The target was 3-hydroxyanthranilate 3,4-dioxygenase from Actinomycetes.

Target sequence: MLHAFKAAQEIGNYEEVPVLPAKVDPQLFMSRNTVPQPFYLICEKDTVVVQMAGTAEMYLKDSSVNRFAMDVGDHVYVPAGTPHRIVPSEESVQLRYKARTAGLEGIAWYCPGCDRELHRCEWDTSETISQDVYFDGCLAFNDDETLRRCSGCGAQHPRIDMEPFAAWKPLAEQLRAELQTQ

Starting minibinder: MEYRLEYTDPDGNEHTVTLDLPPEYDDDEYAIYAAGLYLIRKYGFQKIRAKVIDEDGNVIFRIRIK

This is the structural model for those sequences.
């Protein structure tokens, strides 16, 4: 059993480490986030994002409410299918309540000039470790300038700095190995 | 340690719930998690403000579902 506040010092950006026993549903996932999420996240499921330490904002697409302040104790409901992006203003600890069953997830990027969707990656969490897609999706977005150029207004999305997310690949390999031994 | 959850439900009724935690979960962090789970399971995503209170009467966490 992970002791969440103590474990947060060892958890990196958007790693979403489960903190409740495996059978508990909904499960609670923890991240210690020091930089903005490098994409909008899309979950097929309803989730609740909890601010446990620090301050942040959450930005949403396809919603009449496009922004929430996140102060300690805030539990922000994110409806299924709603693209959302966490932007810490300082080092933060965030939790996410999410059903433990597998499902569809996606990451997406939007034009900085006109907010049109530039690119999206989708996967089924029954088949794929999310952090693997986070990393490979960001690399693919970086490596193809045509994905980052808006076909509507011509604005160019900046490249993503991958350094803060370097731990995603080792984490994905560890999680994949653990699933194979179950 | 015995933790309490105090809140006003969506109908305006006040509640106090004892969060009896198993020994392996008997700390502030798990009390906070248990409080959140209780509110989400019972009221879904309805807006609620709540306090998590320790055995000594200290408010250790304030919950705002929004």
């Amino acid at each position: 059993m992970l002791h969440a506040f103590k474990a947060a010092q060892e958890i990196g950006n958007y790693e979403e480490v489960p903190v409740l026993p495996a059978k508990v549903d909904p499960q609670l996932f923890m991240s210690r986030n020091t930089v903005p999420q490098p994409f909008y996240l899309i979950c097929e499921k309803d989730t609740v994002v909890v601010q446990m330490a620090g301050t942040a904002e959450m930005y949403l697409k396809d919603s009449s409410v496009n922004r929430f302040a996140m102060d300690v104790g805030d539990h922000v409901y994110v409806p299924a299918g709603t693209p959302h992006r966490i932007v810490p203003s300082e080092e933060s600890v965030q939790l996410r309540y999410k059903a433990r069953t597998a499902g569809l997830e996606g990451i997406a990027w939007y034009c900085p000039g006109c907010d049109r969707e530039l690119h999206r990656c989708e996967w089924d969490t029954s088949e794929t470790i999310s952090q693997d897609v986070y990393f490979d999706g960001c690399l693919a977005f970086n490596d193809d300038e045509t994905l980052r150029r808006c076909s509507g207004c011509g604005a160019q999305h900046p490249r993503i700095d991958m350094e803060p997310f370097a731990a995603w690949k080792p984490l994905a390999e560890q999680l994949r190995a653990e699933l194979q031994t179950q | 340690m015995e933790y309490r959850l105090e809140y006003t439900d969506p109908d305006g009724n006040e509640h106090t719930v004892t969060l009896d935690l198993p020994p392996e979960y008997d700390d502030d962090e798990y009390a906070i998690y248990a409080a959140g789970l209780y509110l989400i399971r019972k009221y879904g995503f309805q807006k609620i403000r709540a306090k998590v209170i320790d055995e000594d009467g200290n408010v250790i966490f304030r919950i705002r579902i929004k």

All structures and binding effects described here were predicted by computation, not measured.

The first step made the binder replacements Leu37→Phe + Arg64→Leu. Leu37 had rested against target Pro26 and Tyr97, while Arg64 formed a salt bridge with target Asp74. Predicted binding was reduced. Phe37 additionally reached target Leu20, but Leu64 lost the salt bridge, a plausible cost. The starting design remained the template, the best design so far, on which each step was built.

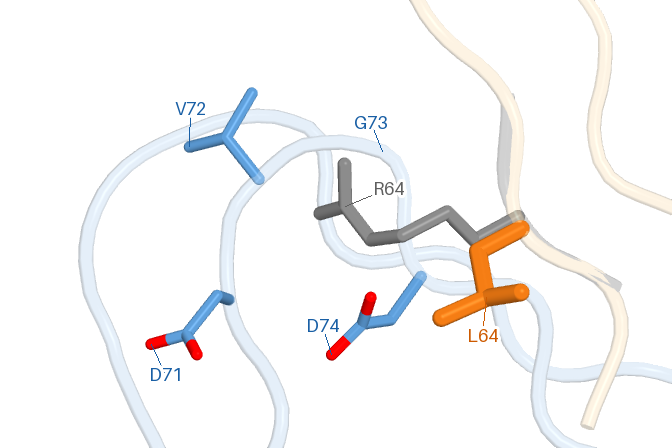
Arg64→Leu near target Val72, Gly73 and Asp74, with the old side chain gray, the new one orange and target residues blue. The close-ups each come from a single predicted structure, whose polar contacts are dashed; the discussion ignores those that don't recur across predictions.

Phe45→Leu + Lys66→Asp followed. Phe45 had touched target Asp46, Val48 and Tyr77; Lys66 lay against target Phe68 and Val76 and paired with Asp74. The calculation strongly disfavored the variant. No reliable complex emerged, possibly because Asp66 repelled target Asp74.

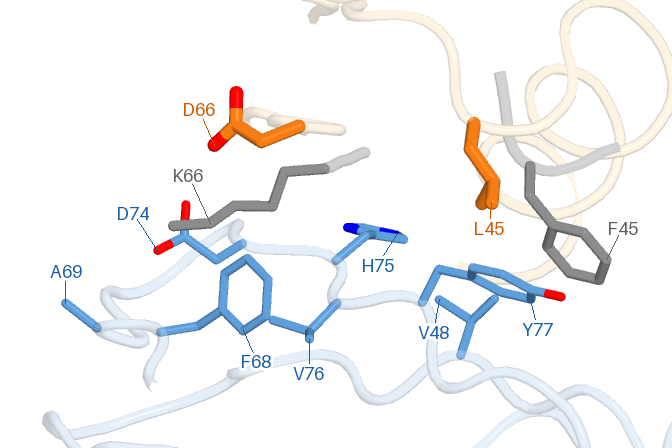
Phe45→Leu + Lys66→Asp with target Val48, Asp74 and Tyr77.

Ile40→Glu + Lys66→Ile altered the same lysine and a helix residue that contacted target Val48 and Tyr97. The pair was far inferior by the score. The binder could not be placed confidently; a charge in a hydrophobic site and a missing salt bridge may both have contributed.

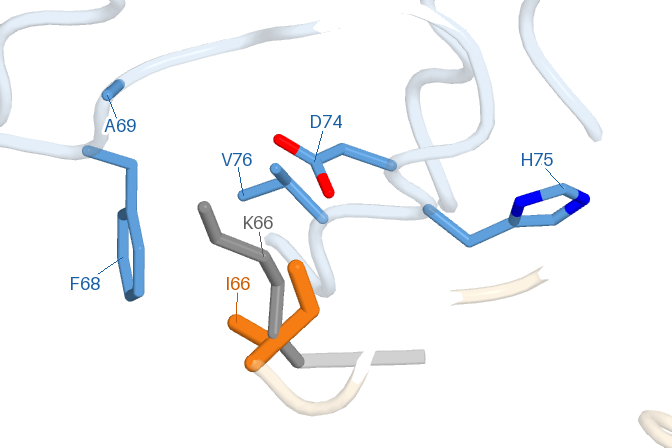
Lys66→Ile, overlaid on the template's pose, near target Phe68, Asp74 and Val76.

Ile63→Ser + Arg64→Tyr changed strand neighbors that had engaged target His75 and Asp74, respectively. Predicted binding was sharply reduced. No dependable pose was found, perhaps because nonpolar contact and charge pairing were removed together.

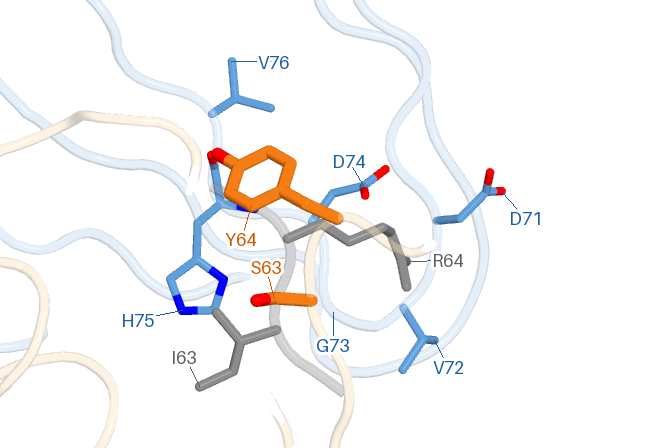
Ile63→Ser + Arg64→Tyr, overlaid on the template's pose, beside target Asp74 and His75.

Leu37→Phe + Ile63→Tyr put rings where aliphatic side chains had met target Pro26, Tyr97 and His75. This step was heavily disfavored by the calculation. The binding mode was uncertain, leaving steric crowding as only a conjecture.

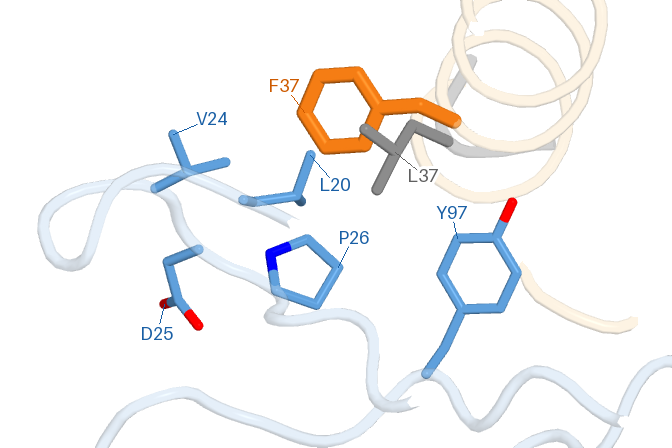
Leu37→Phe among target Leu20, Pro26 and Tyr97.

In Tyr25→Thr + Tyr33→Ser, the first tyrosine had touched target Met1 and Pro21, and the second target Ala4, Leu20, Leu28 and Leu95. The variant was inferior by the score. Thr25 only grazed target Leu2, and Ser33 kept just a backbone hydrogen bond to target Tyr97, suggesting that the lost ring packing mattered.

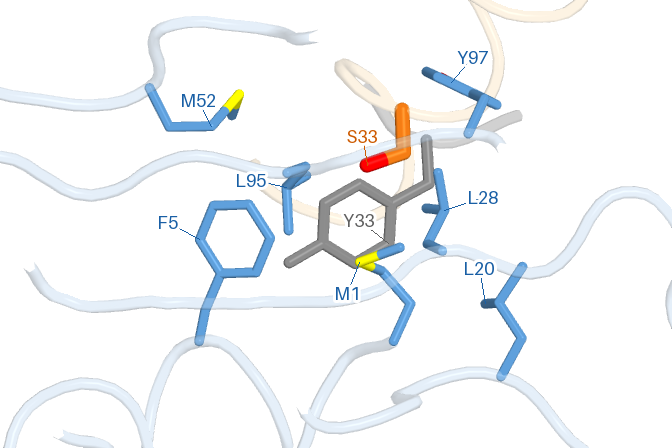
Tyr33→Ser with target Leu20, Leu28, Leu95 and Tyr97.

Phe45→Tyr added a hydroxyl to the loop ring lying against target Asp46, Val48 and Tyr77. Predicted binding was improved, and this variant became the template. Tyr45 kept the same partners, so its contacts did not explain the gain, although a more polar ring may suit a site beside an aspartate.

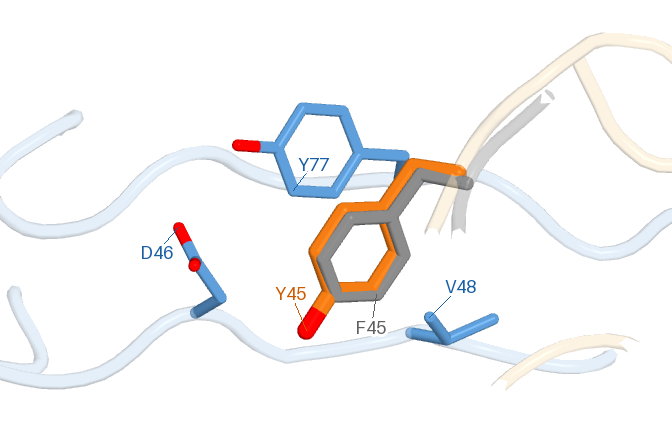
Phe45→Tyr beside target Asp46, Val48 and Tyr77.

Next came Ile32→Arg + Arg41→Val. Ile32 had contacted target Met52, and Arg41 had hydrogen-bonded to the backbone of target Asp25. The calculation strongly disfavored the pair. Arg32 still met the methionine, but Val41 merely brushed target Pro26. The missing hydrogen bond, or a charge beside a nonpolar partner, could have been responsible.

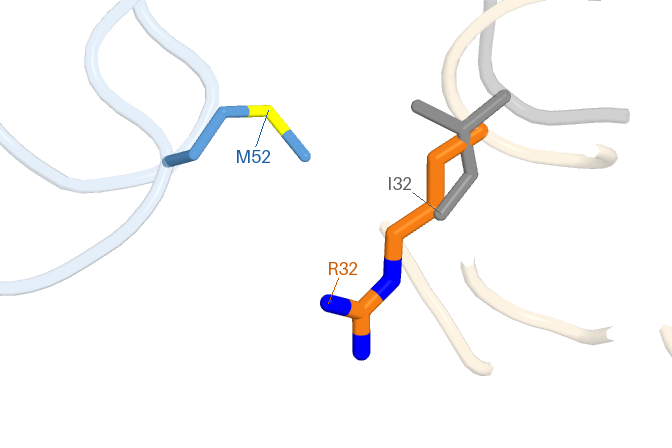
Ile32→Arg next to target Met52.

Glu29→Ser + Arg64→Glu replaced a glutamate that hydrogen-bonded to the backbone of target His3 and Ala4, and the arginine paired with target Asp74. Predicted binding was greatly reduced. Ser29 scarcely reached its partners, while Glu64 retained its strand hydrogen bonds but set a like charge near Asp74. Either effect could have been costly.

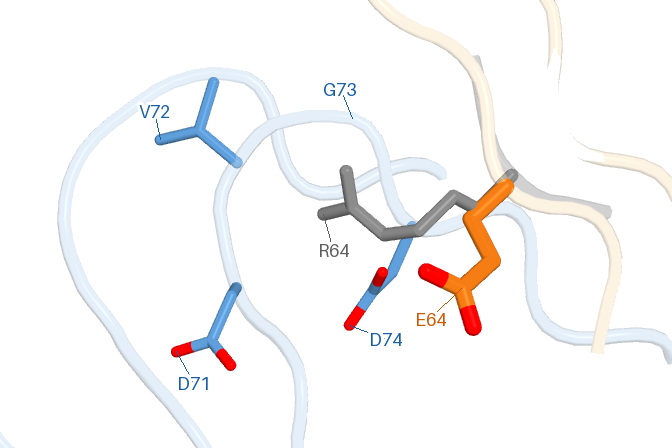
Arg64→Glu near target Asp71, Gly73 and Asp74.

Glu29→Lys + Tyr33→Ser changed that glutamate again, along with the ring covering target Val19, Leu20, Leu28 and Leu95. By the score, the result was far inferior. It gave no trustworthy pose, plausibly because lysine cannot accept hydrogen bonds as glutamate does and serine cannot cover the leucines.

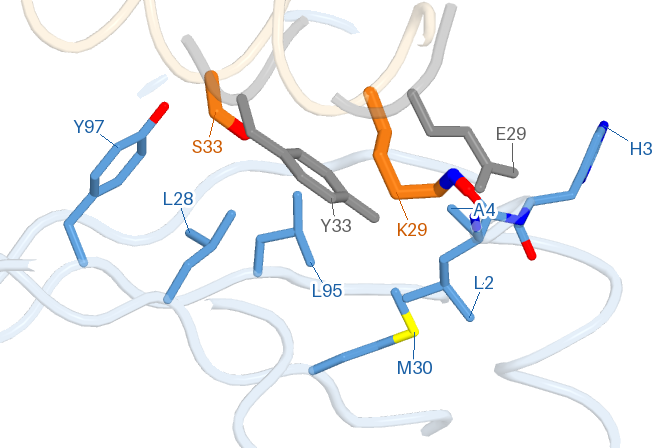
Glu29→Lys + Tyr33→Ser with target His3, Ala4, Leu28 and Leu95.

Ile40→Trp + Lys66→Asn enlarged the residue facing target Val48 and Tyr97 and shortened the one spanning target Phe68, Asp74 and Val76. Predicted binding was much reduced. Trp40 touched target Pro26 and Tyr97 but not Val48. Asn66 hydrogen-bonded to target Asp74 yet lost the salt bridge, the packing and the backbone bond to target Tyr77, which probably contributed.

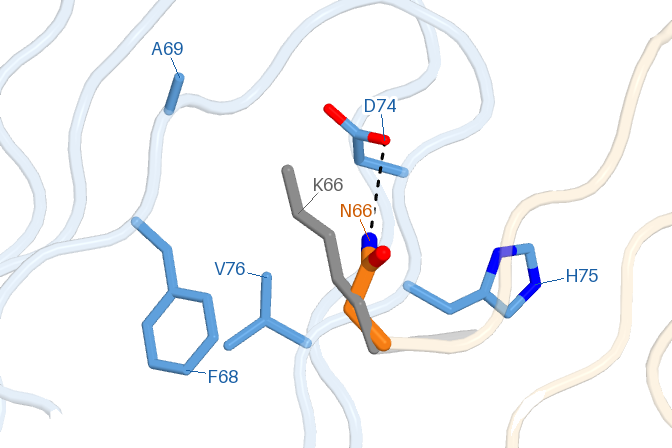
Lys66→Asn near target Phe68, Asp74 and Val76.

In Ala35→Phe + Leu37→Ala, the original alanine had no stable target partner, whereas the leucine lay on target Pro26 and Tyr97. The step was strongly disfavored by the calculation. Phe35 found no partner either, and Ala37 hardly reached Tyr97, so packing was apparently lost without compensation.

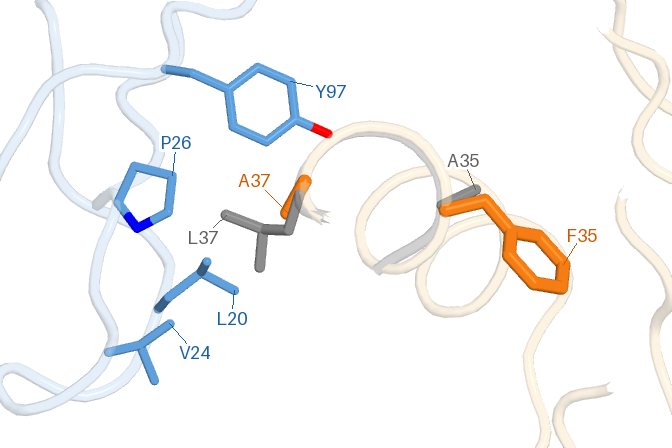
Ala35→Phe + Leu37→Ala with target Pro26 and Tyr97.

Ala34→Leu + Gly36→Pro altered two small helix residues. Ala34 had made no lasting target contact, and Gly36 had only skimmed target His75 and Tyr97. The variant was superior by the score and became the template. Leu34 remained without a steady partner, while Pro36 settled against both target rings. Proline often disrupts helices, but here the added packing may have outweighed that risk and the loosened contacts of binder Ile32 and Ile40. Neither replacement was tested alone.

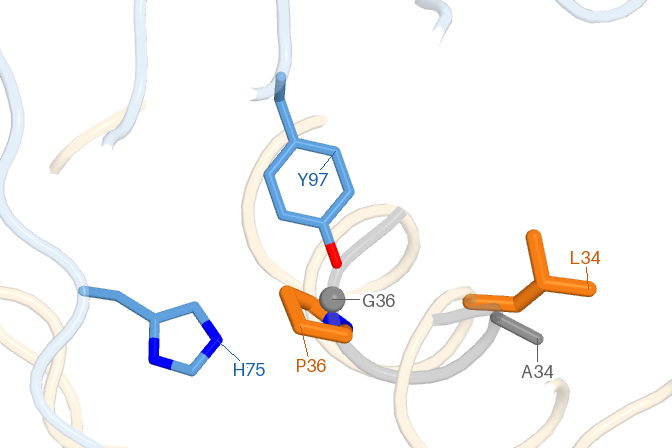
Ala34→Leu + Gly36→Pro with target His75 and Tyr97.

Leu37→Ile + Ile40→Phe was then applied. Leu37 still contacted target Pro26 and Tyr97, but Ile40 now only grazed target Val48. Predicted binding was greatly improved, and both replacements entered the template. Ile37 preserved the leucine's contacts, and Phe40 lay against target Val48 and Tyr97. The ring probably restored packing at this site, although the two effects were not separated.

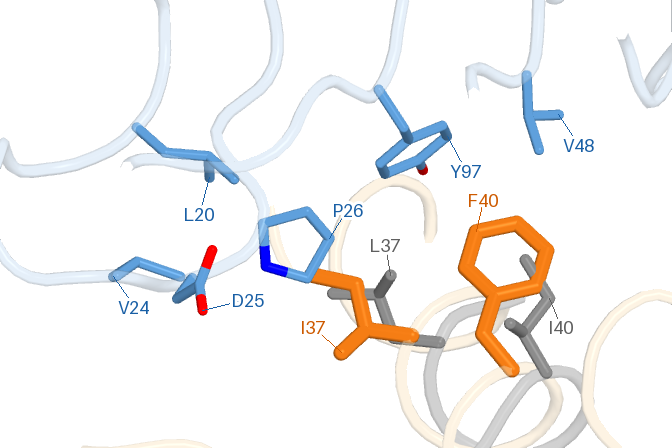
Leu37→Ile + Ile40→Phe among target Pro26, Val48 and Tyr97.

Ile65→Val trimmed a strand residue that leaned on target His75. Predicted binding was essentially unchanged, and the template kept Ile65. Val65 made only marginal contact with the histidine, suggesting that the extra carbon contributed little.

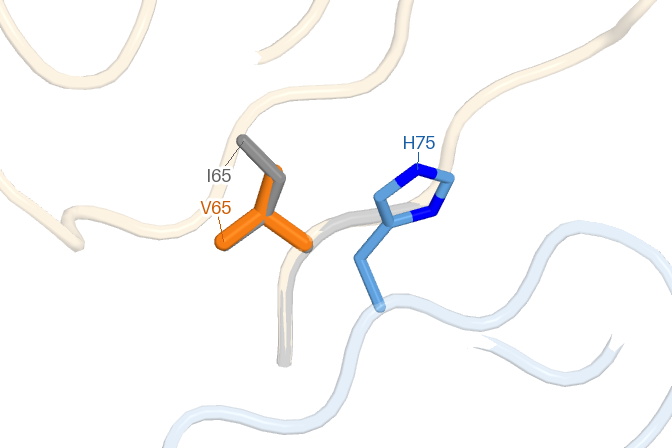
Ile65→Val beside target His75.

The best design carried Ala34→Leu + Gly36→Pro + Leu37→Ile + Ile40→Phe + Phe45→Tyr. It was far superior to the start by the score, with a confidently predicted interface in which binder Leu34 also reached target Leu20.

Final sequence: MEYRLEYTDPDGNEHTVTLDLPPEYDDDEYAIYLAPIYLFRKYGYQKIRAKVIDEDGNVIFRIRIK

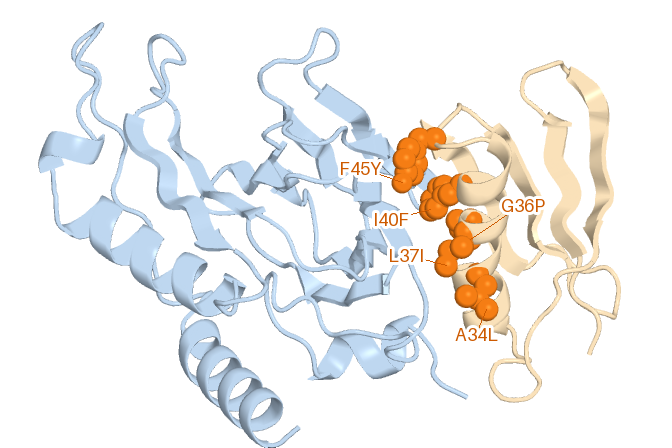
The final complex, with the target pale blue, the binder pale orange and side chains that differ from the start as orange spheres.

Overall, the predictions favored a binder helix presenting a largely hydrophobic face: Tyr33 over target Leu20, Leu28 and Leu95, with Leu34 alongside, and Pro36, Ile37 and Phe40 around target Tyr97. Binder Glu29 and Arg41 flanked this face with hydrogen bonds to the target backbone, and tyrosine was preferred to phenylalanine at loop position 45. They also favored a binder strand paired with target Gly73, His75 and Tyr77, carrying positively charged Arg64 and Lys66 beside target Asp74, isoleucine at 63, and either isoleucine or valine at 65.

Disfavored variants removed either positive charge from the strand, shrank binder residues 25, 33 or 37, replaced Glu29, Arg41 or Ile63, removed the ring at 45, or placed a charge at 32 or 40. Bulk alone was insufficient, since Phe37 and Trp40 also appeared only in disfavored variants. All these cautions came from paired replacements, so the individual costs remained uncertain.